# Antibody Fv design against a bacterial HPr family protein

The target is an HPr family phosphocarrier protein from bacteria. The binding site lies mostly on its β-strands, with one edge reaching a helix.

Target sequence: MECEVTVTILNRLGLHARPACRFAQKASEFNADVWLVKDGKRVDGKNILEILTFACPCGSILKVVADGIDADRAVTDLRTLVENRFGELD

Starting Fv: VH: QVQLVQSGAEVKKPGSSVKVSCKASGGSINEYEYSWVRQAPGQGLEWMGGISLREDTINYAQKFQGRVTITADESTSTAYMELSSLRSEDTAVYYCARSLHKFVLGSPLAIWGQGTMVTVSS VL: DIQMTQSPSTLSASVGDRVTITCRASQSINSYLAWYQQKPGKAPKLLIYKASRLQSGVPSRFSGSGSGTEFTLTISSLQPDDFATYYCQQYDIFPLTFGGGTKVEIK

Computed backbone of the complex, before any changes:
């Protein structure tokens, strides 16, 4: 099962080290493969170092893609994490 | 499940063109990336290019740029590869292959057609 | 273009042997590497992707490892069905590129 959702980065500083770490940690709870996709490029959503190479300032629109048995739950929970600004106030 | 069925073997003269078809039965041509890979007799695999109707993109290997045209017809679920200005070194088996992932470009090649032998001789 | 260098080009082995094939990329490809098996007259078959992920239906004696520029395919105990040619392929950036292949022959 392969699923995708579109998200917008809402954090003022964008997808920096702390949000990247939180995304990767959450993604790693799922069996499914997880990617972040933007402008035809992808990074492994479970790999902090790959995520950090992905320039995503505040307002960036990107996709969360998951493939595996729990892909539905993965994209749902990861979308929620992004929409909640990874637990950051700004 | 999904099968990729290619057109039959062809014998061509130098300077002519060949168009190989690849029909995706049991699946949708517009959801995955489809690649063309060739293999000369006794040689390795060589990626020629690929098409994604979903992403409206076509990528070609530099070596074939200008000689290869990759297209697809959604209504018949068929991909095509046309190679022009054929030379004897273009003698090879030509494979079509479908990507593993549908939402990510540049993915491994999970499903392969049976191959089409193209022989270029005078 | 990313060049993929495979070694050895030919390998002679006996049933039961542990076989190791290496693949080197000309620049980092992270873990975006696939391994394929091909038997004479047949299309290639995907064995491993993302450097170490076993494709569905592939026997567990096959394993892959590596990241960055150095990768290995290992067959822990070679079986008669495993005499074939093996190719690595990077899929990090276009154009997709294959290694030159490793033919595994019976000793």
């Amino acid at each position: 099962m392969e699923c995708e959702v579109t998200v917008t980065i809402l954090n003022r500083l964008g997808l920096h080290a702390r949000p990247a770490c939180r995304f990767a940690q959450k993604a790693s709870e799922f069996n499914a493969d997880v990617w972040l996709v933007k402008d035809g490029k992808r990074v492994d959503g479970k790999n902090i170092l790959e995520i950090l190479t992905f320039a995503c300032p505040c307002g960036s629109i990107l996709k969360v893609v998951a493939d595996g048995i729990d892909a539905d739950r993965a994209v749902t929970d990861l979308r929620t994490l992004v929409e909640n600004r990874f637990g950051e106030l700004d | 499940q999904v099968q990729l069925v290619q057109s039959g073997a062809e014998v061509k003269k130098p300077g002519s063109s060949v168009k190989v078809s690849c029909k995706a039965s049991g699946g949708s041509i517009n959801e995955y990336e489809y690649s063309w890979v060739r293999q000369a007799p006794g040689q390795g695999l060589e990626w020629m290019g690929g098409i994604s109707l979903r992403e409206d993109t076509i990528n070609y290997a530099q070596k074939f740029q200008g000689r290869v045209t990759i297209t697809a017809d959604e209504s018949t679920s068929t991909a095509y590869m046309e190679l022009s200005s054929l030379r004897s070194e273009d003698t090879a088996v030509y494979y079509c292959a479908r990507s593993l992932h549908k939402f990510v470009l540049g993915s491994p090649l999970a499903i392969w057609g049976q191959g089409t032998m193209v022989t270029v001789s005078s | 273009d990313i060049q993929m260098t495979q070694s050895p080009s030919t390998l002679s082995a006996s049933v039961g042997d542990r076989v190791t094939i290496t693949c080197r990329a000309s620049q980092s490809i992270n873990s975006y590497l696939a391994w394929y098996q091909q038997k004479p007259g047949k299309a290639p078959k995907l064995l491993i992707y993302k450097a170490s992920r076993l494709q569905s239906g592939v026997p567990s004696r096959f394993s892959g490892s590596g990241s960055g520029t150095e990768f290995t395919l290992t067959i822990s105990s070679l079986q008669p069905d495993d005499f074939a040619t093996y190719y690595c392929q990077q899929y990090d950036i276009f154009p997709l590129t294959f290694g030159g292949g490793t033919k595994v022959e019976i000793k």

All structures and outcomes here are computed, so each binding verdict is a prediction from a modeled interface rather than a measurement. Numbering is sequential along each chain. Antibody residues are labeled heavy or light, and all others belong to the target. Each trial is compared with the template, the best design up to that point.

In the starting model, CDR-H3 lies across Glu2, Cys3, Glu4, Trp35, Arg42, Val65 and Asp67, while heavy Arg54 forms a salt bridge with Glu4. The light chain meets Asp33, Arg42, Asp44 and the helix residue Glu50.

## 1. Heavy F103H

Heavy F103H is predicted to impair binding. In CDR-H3, heavy Phe103 packs against Glu2, Cys3, Glu4 and Val65, and its backbone hydrogen-bonds to Glu2. Histidine keeps most of this and adds a hydrogen bond to Glu4, but loses Cys3. The salt bridge from light Asp92 to Arg42 also disappears. The new polar contact seems a poor trade for nonpolar coverage, and the template stays.

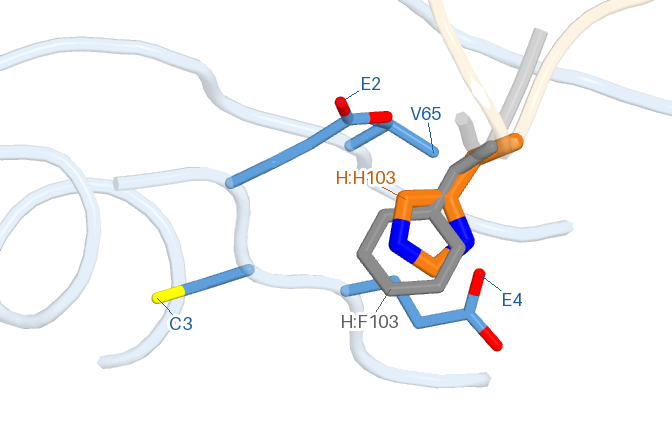
Heavy F103H beside Glu2, Cys3, Glu4 and Val65, with the old side chain in gray, the new one in orange and target residues in blue. In every panel, a dashed line is a polar contact in that particular model; some don't hold up in repeat predictions, and the text doesn't count them.

## 2. Heavy K102R/F103L/G106L and light Y91E

Heavy K102R/F103L/G106L with light Y91E is predicted to leave binding about the same. Heavy Arg102 keeps the lysine's contacts with Glu2, and heavy Leu103 reproduces those of phenylalanine, including Cys3. Heavy Leu106 adds packing against Arg42, and light Glu91, in CDR-L3, retains a backbone hydrogen bond to it, though light Asp92 loses its own. Leucine appears workable at heavy 103, but gains and losses could be canceling. None of the edits is kept.

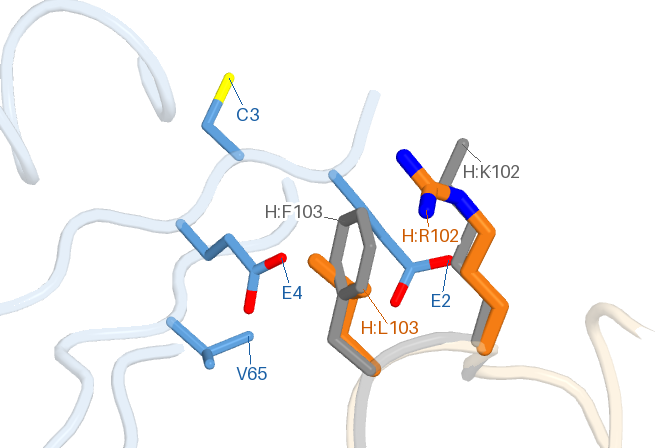
Heavy F103L and K102R with Glu2, Cys3, Glu4 and Val65.

## 3. Heavy R54M

With heavy R54M, the design is predicted to bind far worse. Heavy Arg54 reaches from CDR-H2 to pair with Glu4. Methionine is also long and flexible but has no charge, and the variant finds no reliable placement on the target. Since this edit stands alone, it suggests that the salt bridge is an important anchor.

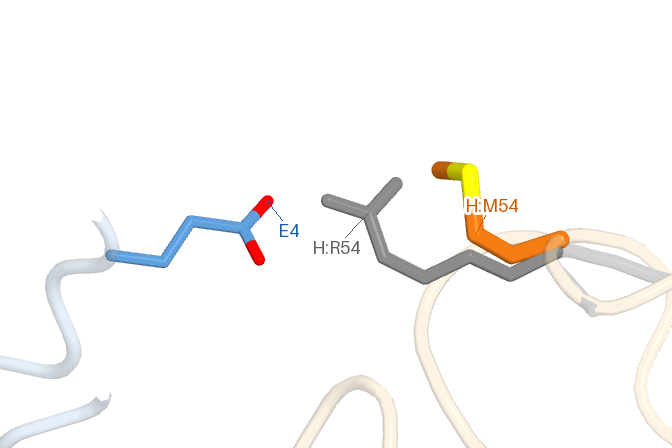
Heavy R54M near Glu4, overlaid on the template's pose.

## 4. Light N30D/Y32R/Y91D/D92Q

The predicted effect of light N30D/Y32R/Y91D/D92Q is strongly negative. In the template's CDR-L1, light Asn30 rests against Glu50. Light Tyr32 packs against Arg42 and Glu50 while hydrogen-bonding to Glu50 and the Asp44 backbone. Light Tyr91 and light Asp92 both hold Arg42.

The edits put an acid beside Glu50, remove the tyrosine rings and neutralize a charged partner of Arg42. The resulting complex is too uncertain to interpret, and no single edit can be blamed.

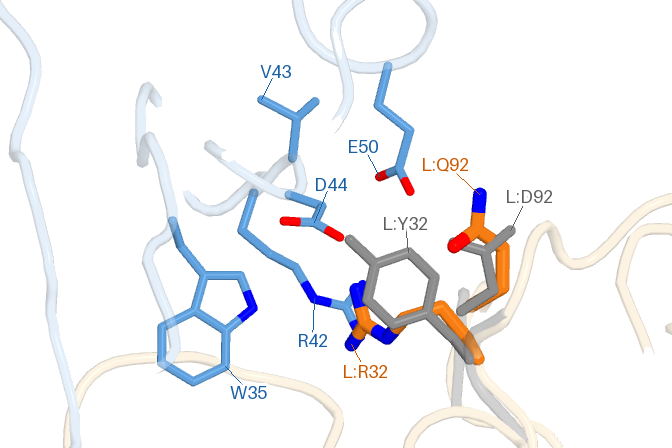
Light Y32R and D92Q overlaid on the template's pose, with Trp35, Arg42, Val43, Asp44 and Glu50.

## 5. Heavy R54Q/L105F

Heavy R54Q/L105F is predicted to impair binding severely. Glutamine can hydrogen-bond but cannot replace the salt bridge to Glu4. Heavy Leu105, which only grazes Arg42, becomes a bulkier ring, and no dependable binding mode emerges. Trial 3 suggests that losing the arginine could be enough, so little can be said about phenylalanine at heavy 105.

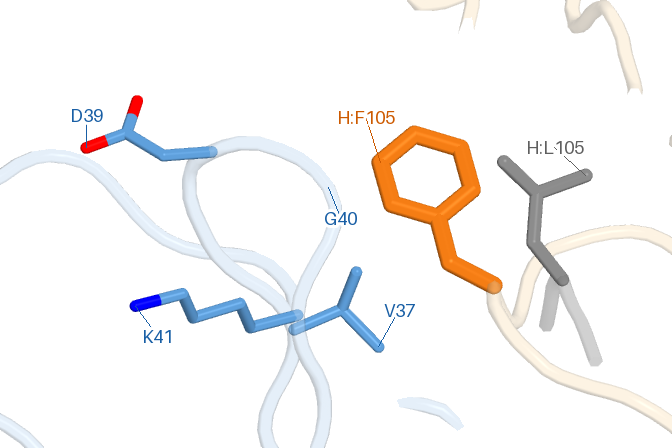
Heavy L105F with Val37, Asp39, Gly40 and Lys41.

## 6. Light Y32P

Light Y32P is predicted to bind much worse. Proline can neither span Arg42 and Glu50 nor supply the tyrosine's hydroxyl, and it restricts the CDR-L1 backbone. The model no longer settles on a convincing complex. Lost contacts, a distorted loop or both may be responsible.

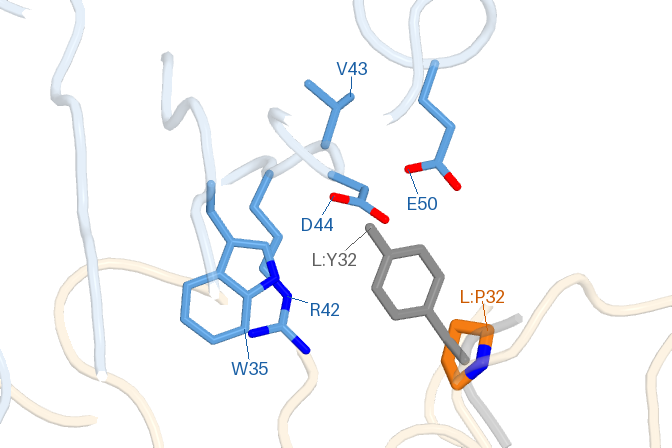
Light Y32P with Trp35, Arg42, Val43, Asp44 and Glu50.

## 7. Heavy F103L and light N30D/Y32W/R53W

For heavy F103L with light N30D/Y32W/R53W, the predicted effect is large and negative. The docking is again uncertain, leaving only the old contacts as a guide. Tryptophan at light 32 is aromatic but larger and lacks the hydroxyl. At light 53, in CDR-L2, it removes a salt bridge to Asp33, along with a close approach to the like-charged Lys46. Light Asp30 may repel Glu50. Heavy F103L was tolerated in trial 2, so suspicion falls mainly on the light chain.

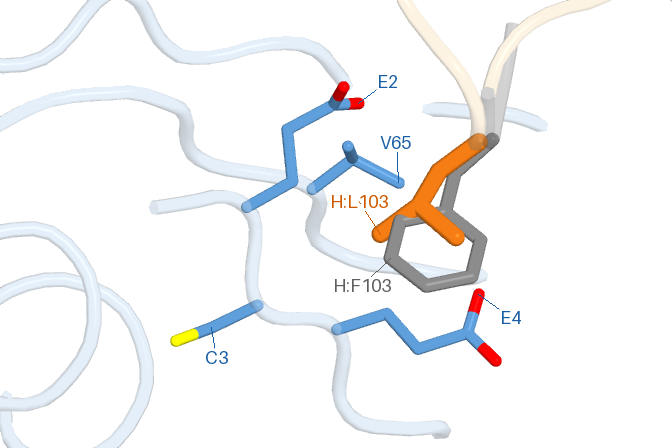
Heavy F103L with Glu2, Cys3, Glu4 and Val65.

## 8. Heavy V104L

Heavy V104L is predicted to improve binding and enters the template. Like valine, leucine sits against Trp35, Arg42 and Val65, and its extra reach probably fills this largely nonpolar patch better. Light Tyr91 also gains packing against Arg42.

The gain comes even though heavy Lys102 stops packing against Glu2, and Arg42 loses both its hydrogen bond to the heavy Gly106 backbone and its salt bridge to light Asp92. Those contacts appear dispensable in this setting.

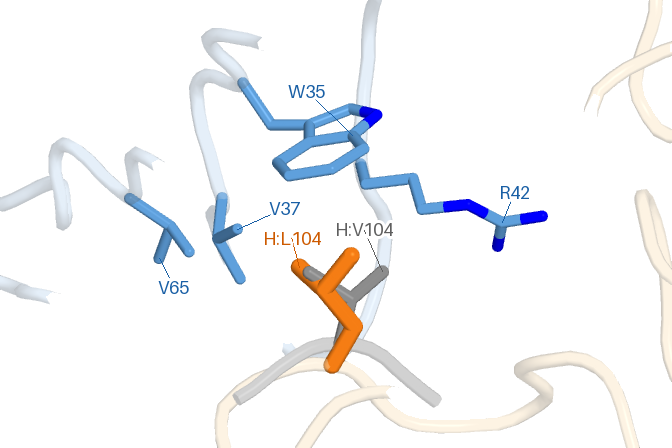
Heavy V104L with Trp35, Val37, Arg42 and Val65.

## 9. Heavy R54K/F103N/G106T and light Y91K

Heavy R54K/F103N/G106T with light Y91K is predicted to bind far worse. Heavy Lys54 keeps a positive charge but misses Glu4, lying near the like-charged Lys63, which also loses its salt bridge to heavy Glu55. Heavy Asn103 hydrogen-bonds to Glu2 and Glu4 but gives up Cys3. Heavy Thr106 gains a hydrogen bond to Arg42, while light Lys91 loses the tyrosine's packing there.

The edits cannot be separated, but the result echoes trials 1 and 3: added hydrogen bonds do not seem to make up for the Glu4 salt bridge and nonpolar packing.

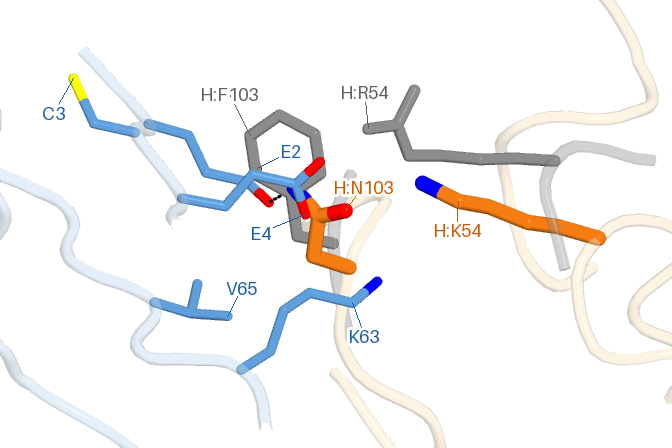
Heavy F103N and R54K with Glu2, Cys3, Glu4, Lys63 and Val65.

## 10. Heavy G106I

The predicted effect of heavy G106I is negative. Isoleucine, like the glycine before it, makes only marginal contact with Arg42. Elsewhere, heavy Lys102 regains packing against Glu2 and heavy Glu55 loses its salt bridge to Lys63. A branched side chain may constrain CDR-H3 with little in return, although the contacts offer no clear explanation.

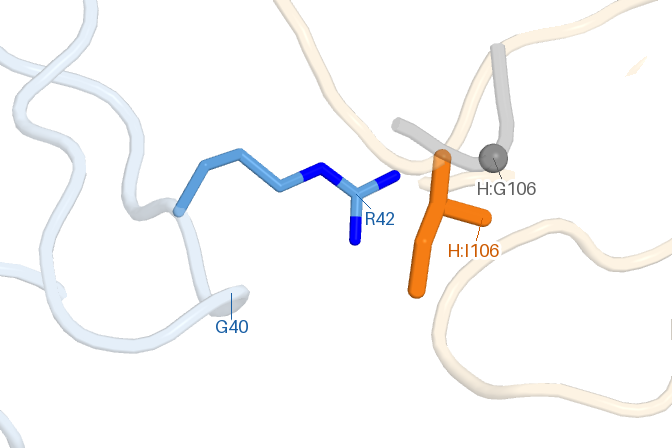
Heavy G106I with Gly40 and Arg42.

## 11. Heavy F103G

Heavy F103G is predicted to bind worse. The backbone hydrogen bond to Glu2 survives, but all of this position's packing against Glu2, Cys3, Glu4 and Val65 goes with the ring. Renewed packing by heavy Lys102 on Glu2 does not compensate. Together with trial 1, this argues that the nonpolar side chain contributes in its own right.

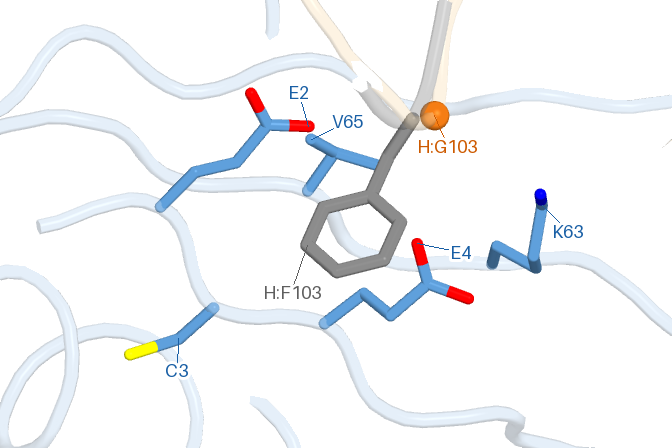
Heavy F103G with Glu2, Cys3, Glu4, Lys63 and Val65.

## 12. Light S31K/D92Y

Light S31K/D92Y is predicted to impair binding. Neither serine nor lysine at light 31 has a lasting target contact, and light 92 only brushes Arg42 before and after. Light Asn30 gains a hydrogen bond to Glu50 and light Lys50 a salt bridge to Asp33, while light Tyr91 stops packing against Arg42. Removing an acid near Arg42 may be costly, but these mixed changes do not establish a cause.

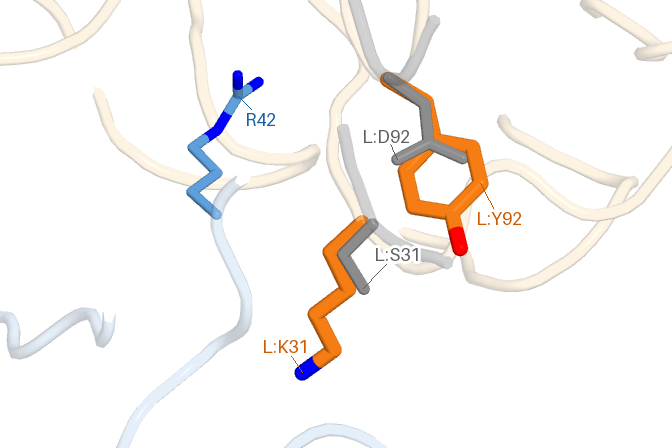
Light D92Y and S31K with Arg42.

## 13. Heavy L53R/D56G/L105P/G106I

Heavy L53R/D56G/L105P/G106I is predicted to bind better, and all four edits are carried forward. Heavy Leu105 only skims Gly40 and Arg42, whereas proline packs against Val37, Gly40, Lys41 and Arg42. Its compact ring may both fit this surface and steady CDR-H3. Light Asp92 recovers its salt bridge to Arg42, although the heavy Glu55 bridge to Lys63 and light Tyr91's packing are lost.

Heavy 53 and heavy 56 make no persistent target contact, and heavy Ile106 stays peripheral. Proline is the most visible explanation, but it is not tested alone. G106I was unfavorable by itself, so it may be a passenger or may behave differently beside proline.

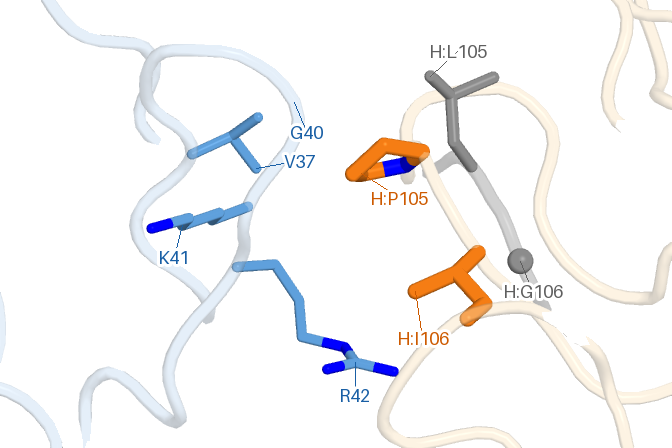
Heavy L105P and G106I with Val37, Gly40, Lys41 and Arg42.

## 14. Heavy E31I/E33P

Heavy E31I/E33P is predicted to improve binding, and both edits join the template. Neither CDR-H1 position has a steady hold on the target before or after. Elsewhere, heavy His101 gains packing against Glu2 and Asp67, and heavy Arg54 is no longer close to Lys63. The benefit is presumably indirect: removing two glutamates may ease repulsion from an acidic site, or the new residues may reposition neighboring loops.

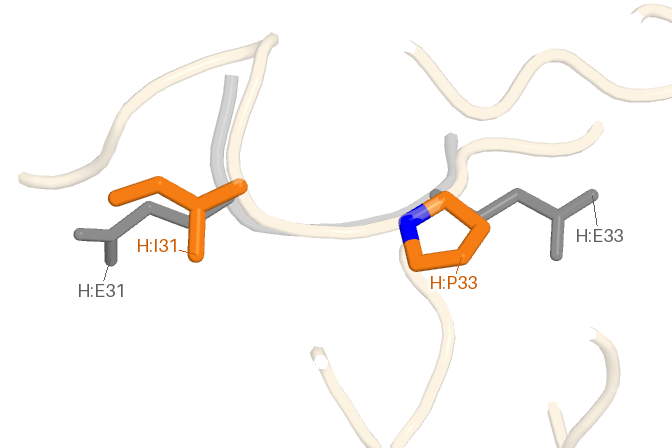
Heavy E31I and E33P, with no target residue near enough to draw.

## 15. Light N30T

With light N30T, the predicted effect is negative. Threonine rests against Glu50 just as asparagine does, and no other contact changes. The branched side chain may suit the loop less well, but the contacts do not account for the difference.

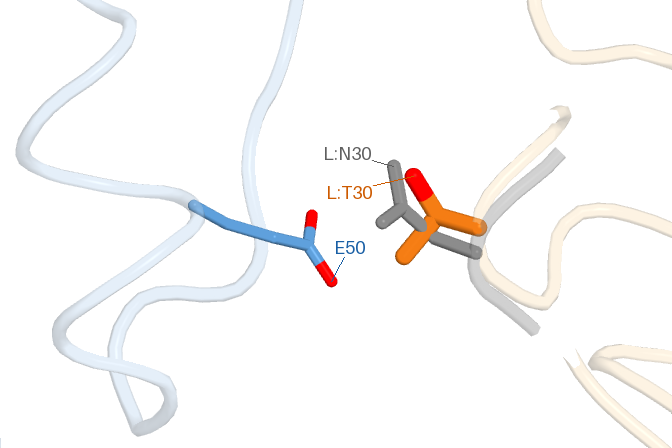
Light N30T with Glu50.

## 16. Heavy K102I and light Y32H

Heavy K102I with light Y32H is predicted to impair binding greatly. Heavy Ile102 keeps its contacts with Glu2 but brings no positive charge. Light His32 packs against and hydrogen-bonds to Arg42, yet loses Asp44 and Glu50, plausibly because it is shorter than tyrosine.

The disruption extends further: heavy Arg54 loses its salt bridge to Glu4, heavy His101 its hydrogen bond to Asp67, and heavy Pro105 its packing against Arg42. Light Y32H is the likelier cause, though it is not isolated, and the template is retained.

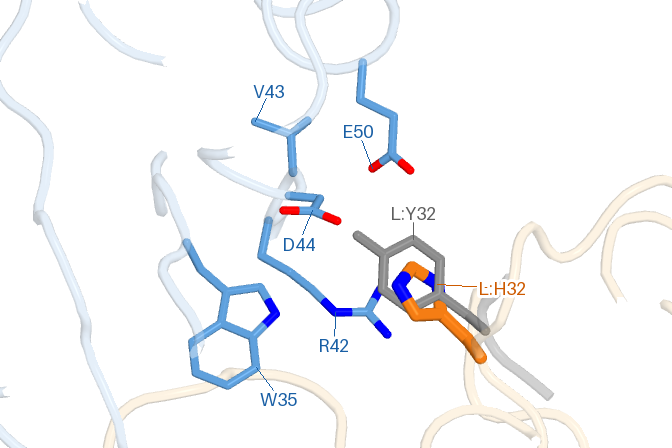
Light Y32H with Trp35, Arg42, Val43, Asp44 and Glu50.

## The final design

The best design comes from trial 14 and carries heavy E31I/E33P/L53R/D56G/V104L/L105P/G106I, with the light chain unchanged. It is predicted to bind far better than the starting Fv, and its interface is modeled with confidence.

Final Fv: VH: QVQLVQSGAEVKKPGSSVKVSCKASGGSINIYPYSWVRQAPGQGLEWMGGISRREGTINYAQKFQGRVTITADESTSTAYMELSSLRSEDTAVYYCARSLHKFLPISPLAIWGQGTMVTVSS VL: DIQMTQSPSTLSASVGDRVTITCRASQSINSYLAWYQQKPGKAPKLLIYKASRLQSGVPSRFSGSGSGTEFTLTISSLQPDDFATYYCQQYDIFPLTFGGGTKVEIK

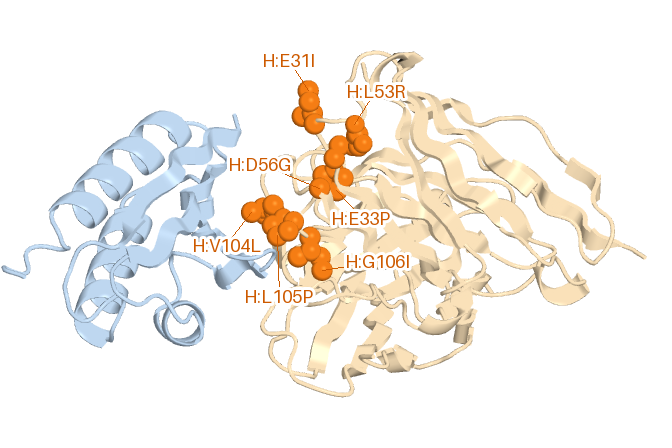
The final complex, with the target in pale blue, the Fv in pale orange and side chains that differ from the start as orange spheres.

## What this target wants

The predictions favor a nonpolar CDR-H3 center between polar anchors. Heavy 103 needs a hydrophobic side chain over Cys3 and Val65: phenylalanine fits, and leucine may serve. Leucine is preferred over valine at heavy 104, against Trp35 and Val65. Proline at heavy 105 covers Val37 and Gly40 through Arg42, though its support comes from a combined edit, as does the case for removing the CDR-H1 glutamates.

The clearest anchors are heavy Arg54, paired with Glu4, and light Tyr32, linking Arg42, Asp44 and Glu50. Every variant that replaces either is predicted to bind far worse. Asparagine is favored over threonine at light 30. The final model also retains heavy His101 at Asp67, heavy Lys102 at Glu2, light Lys50 at Asp44, light Arg53 at Asp33, and light Tyr91 and light Asp92 at Arg42, none of them tested singly.

The predictions argue against polar or tiny residues at heavy 103, against adding isoleucine at heavy 106 by itself, and against assuming that a similar residue can stand in for an anchor. Extra hydrogen bonds are a poor guide here when they come at the cost of packing.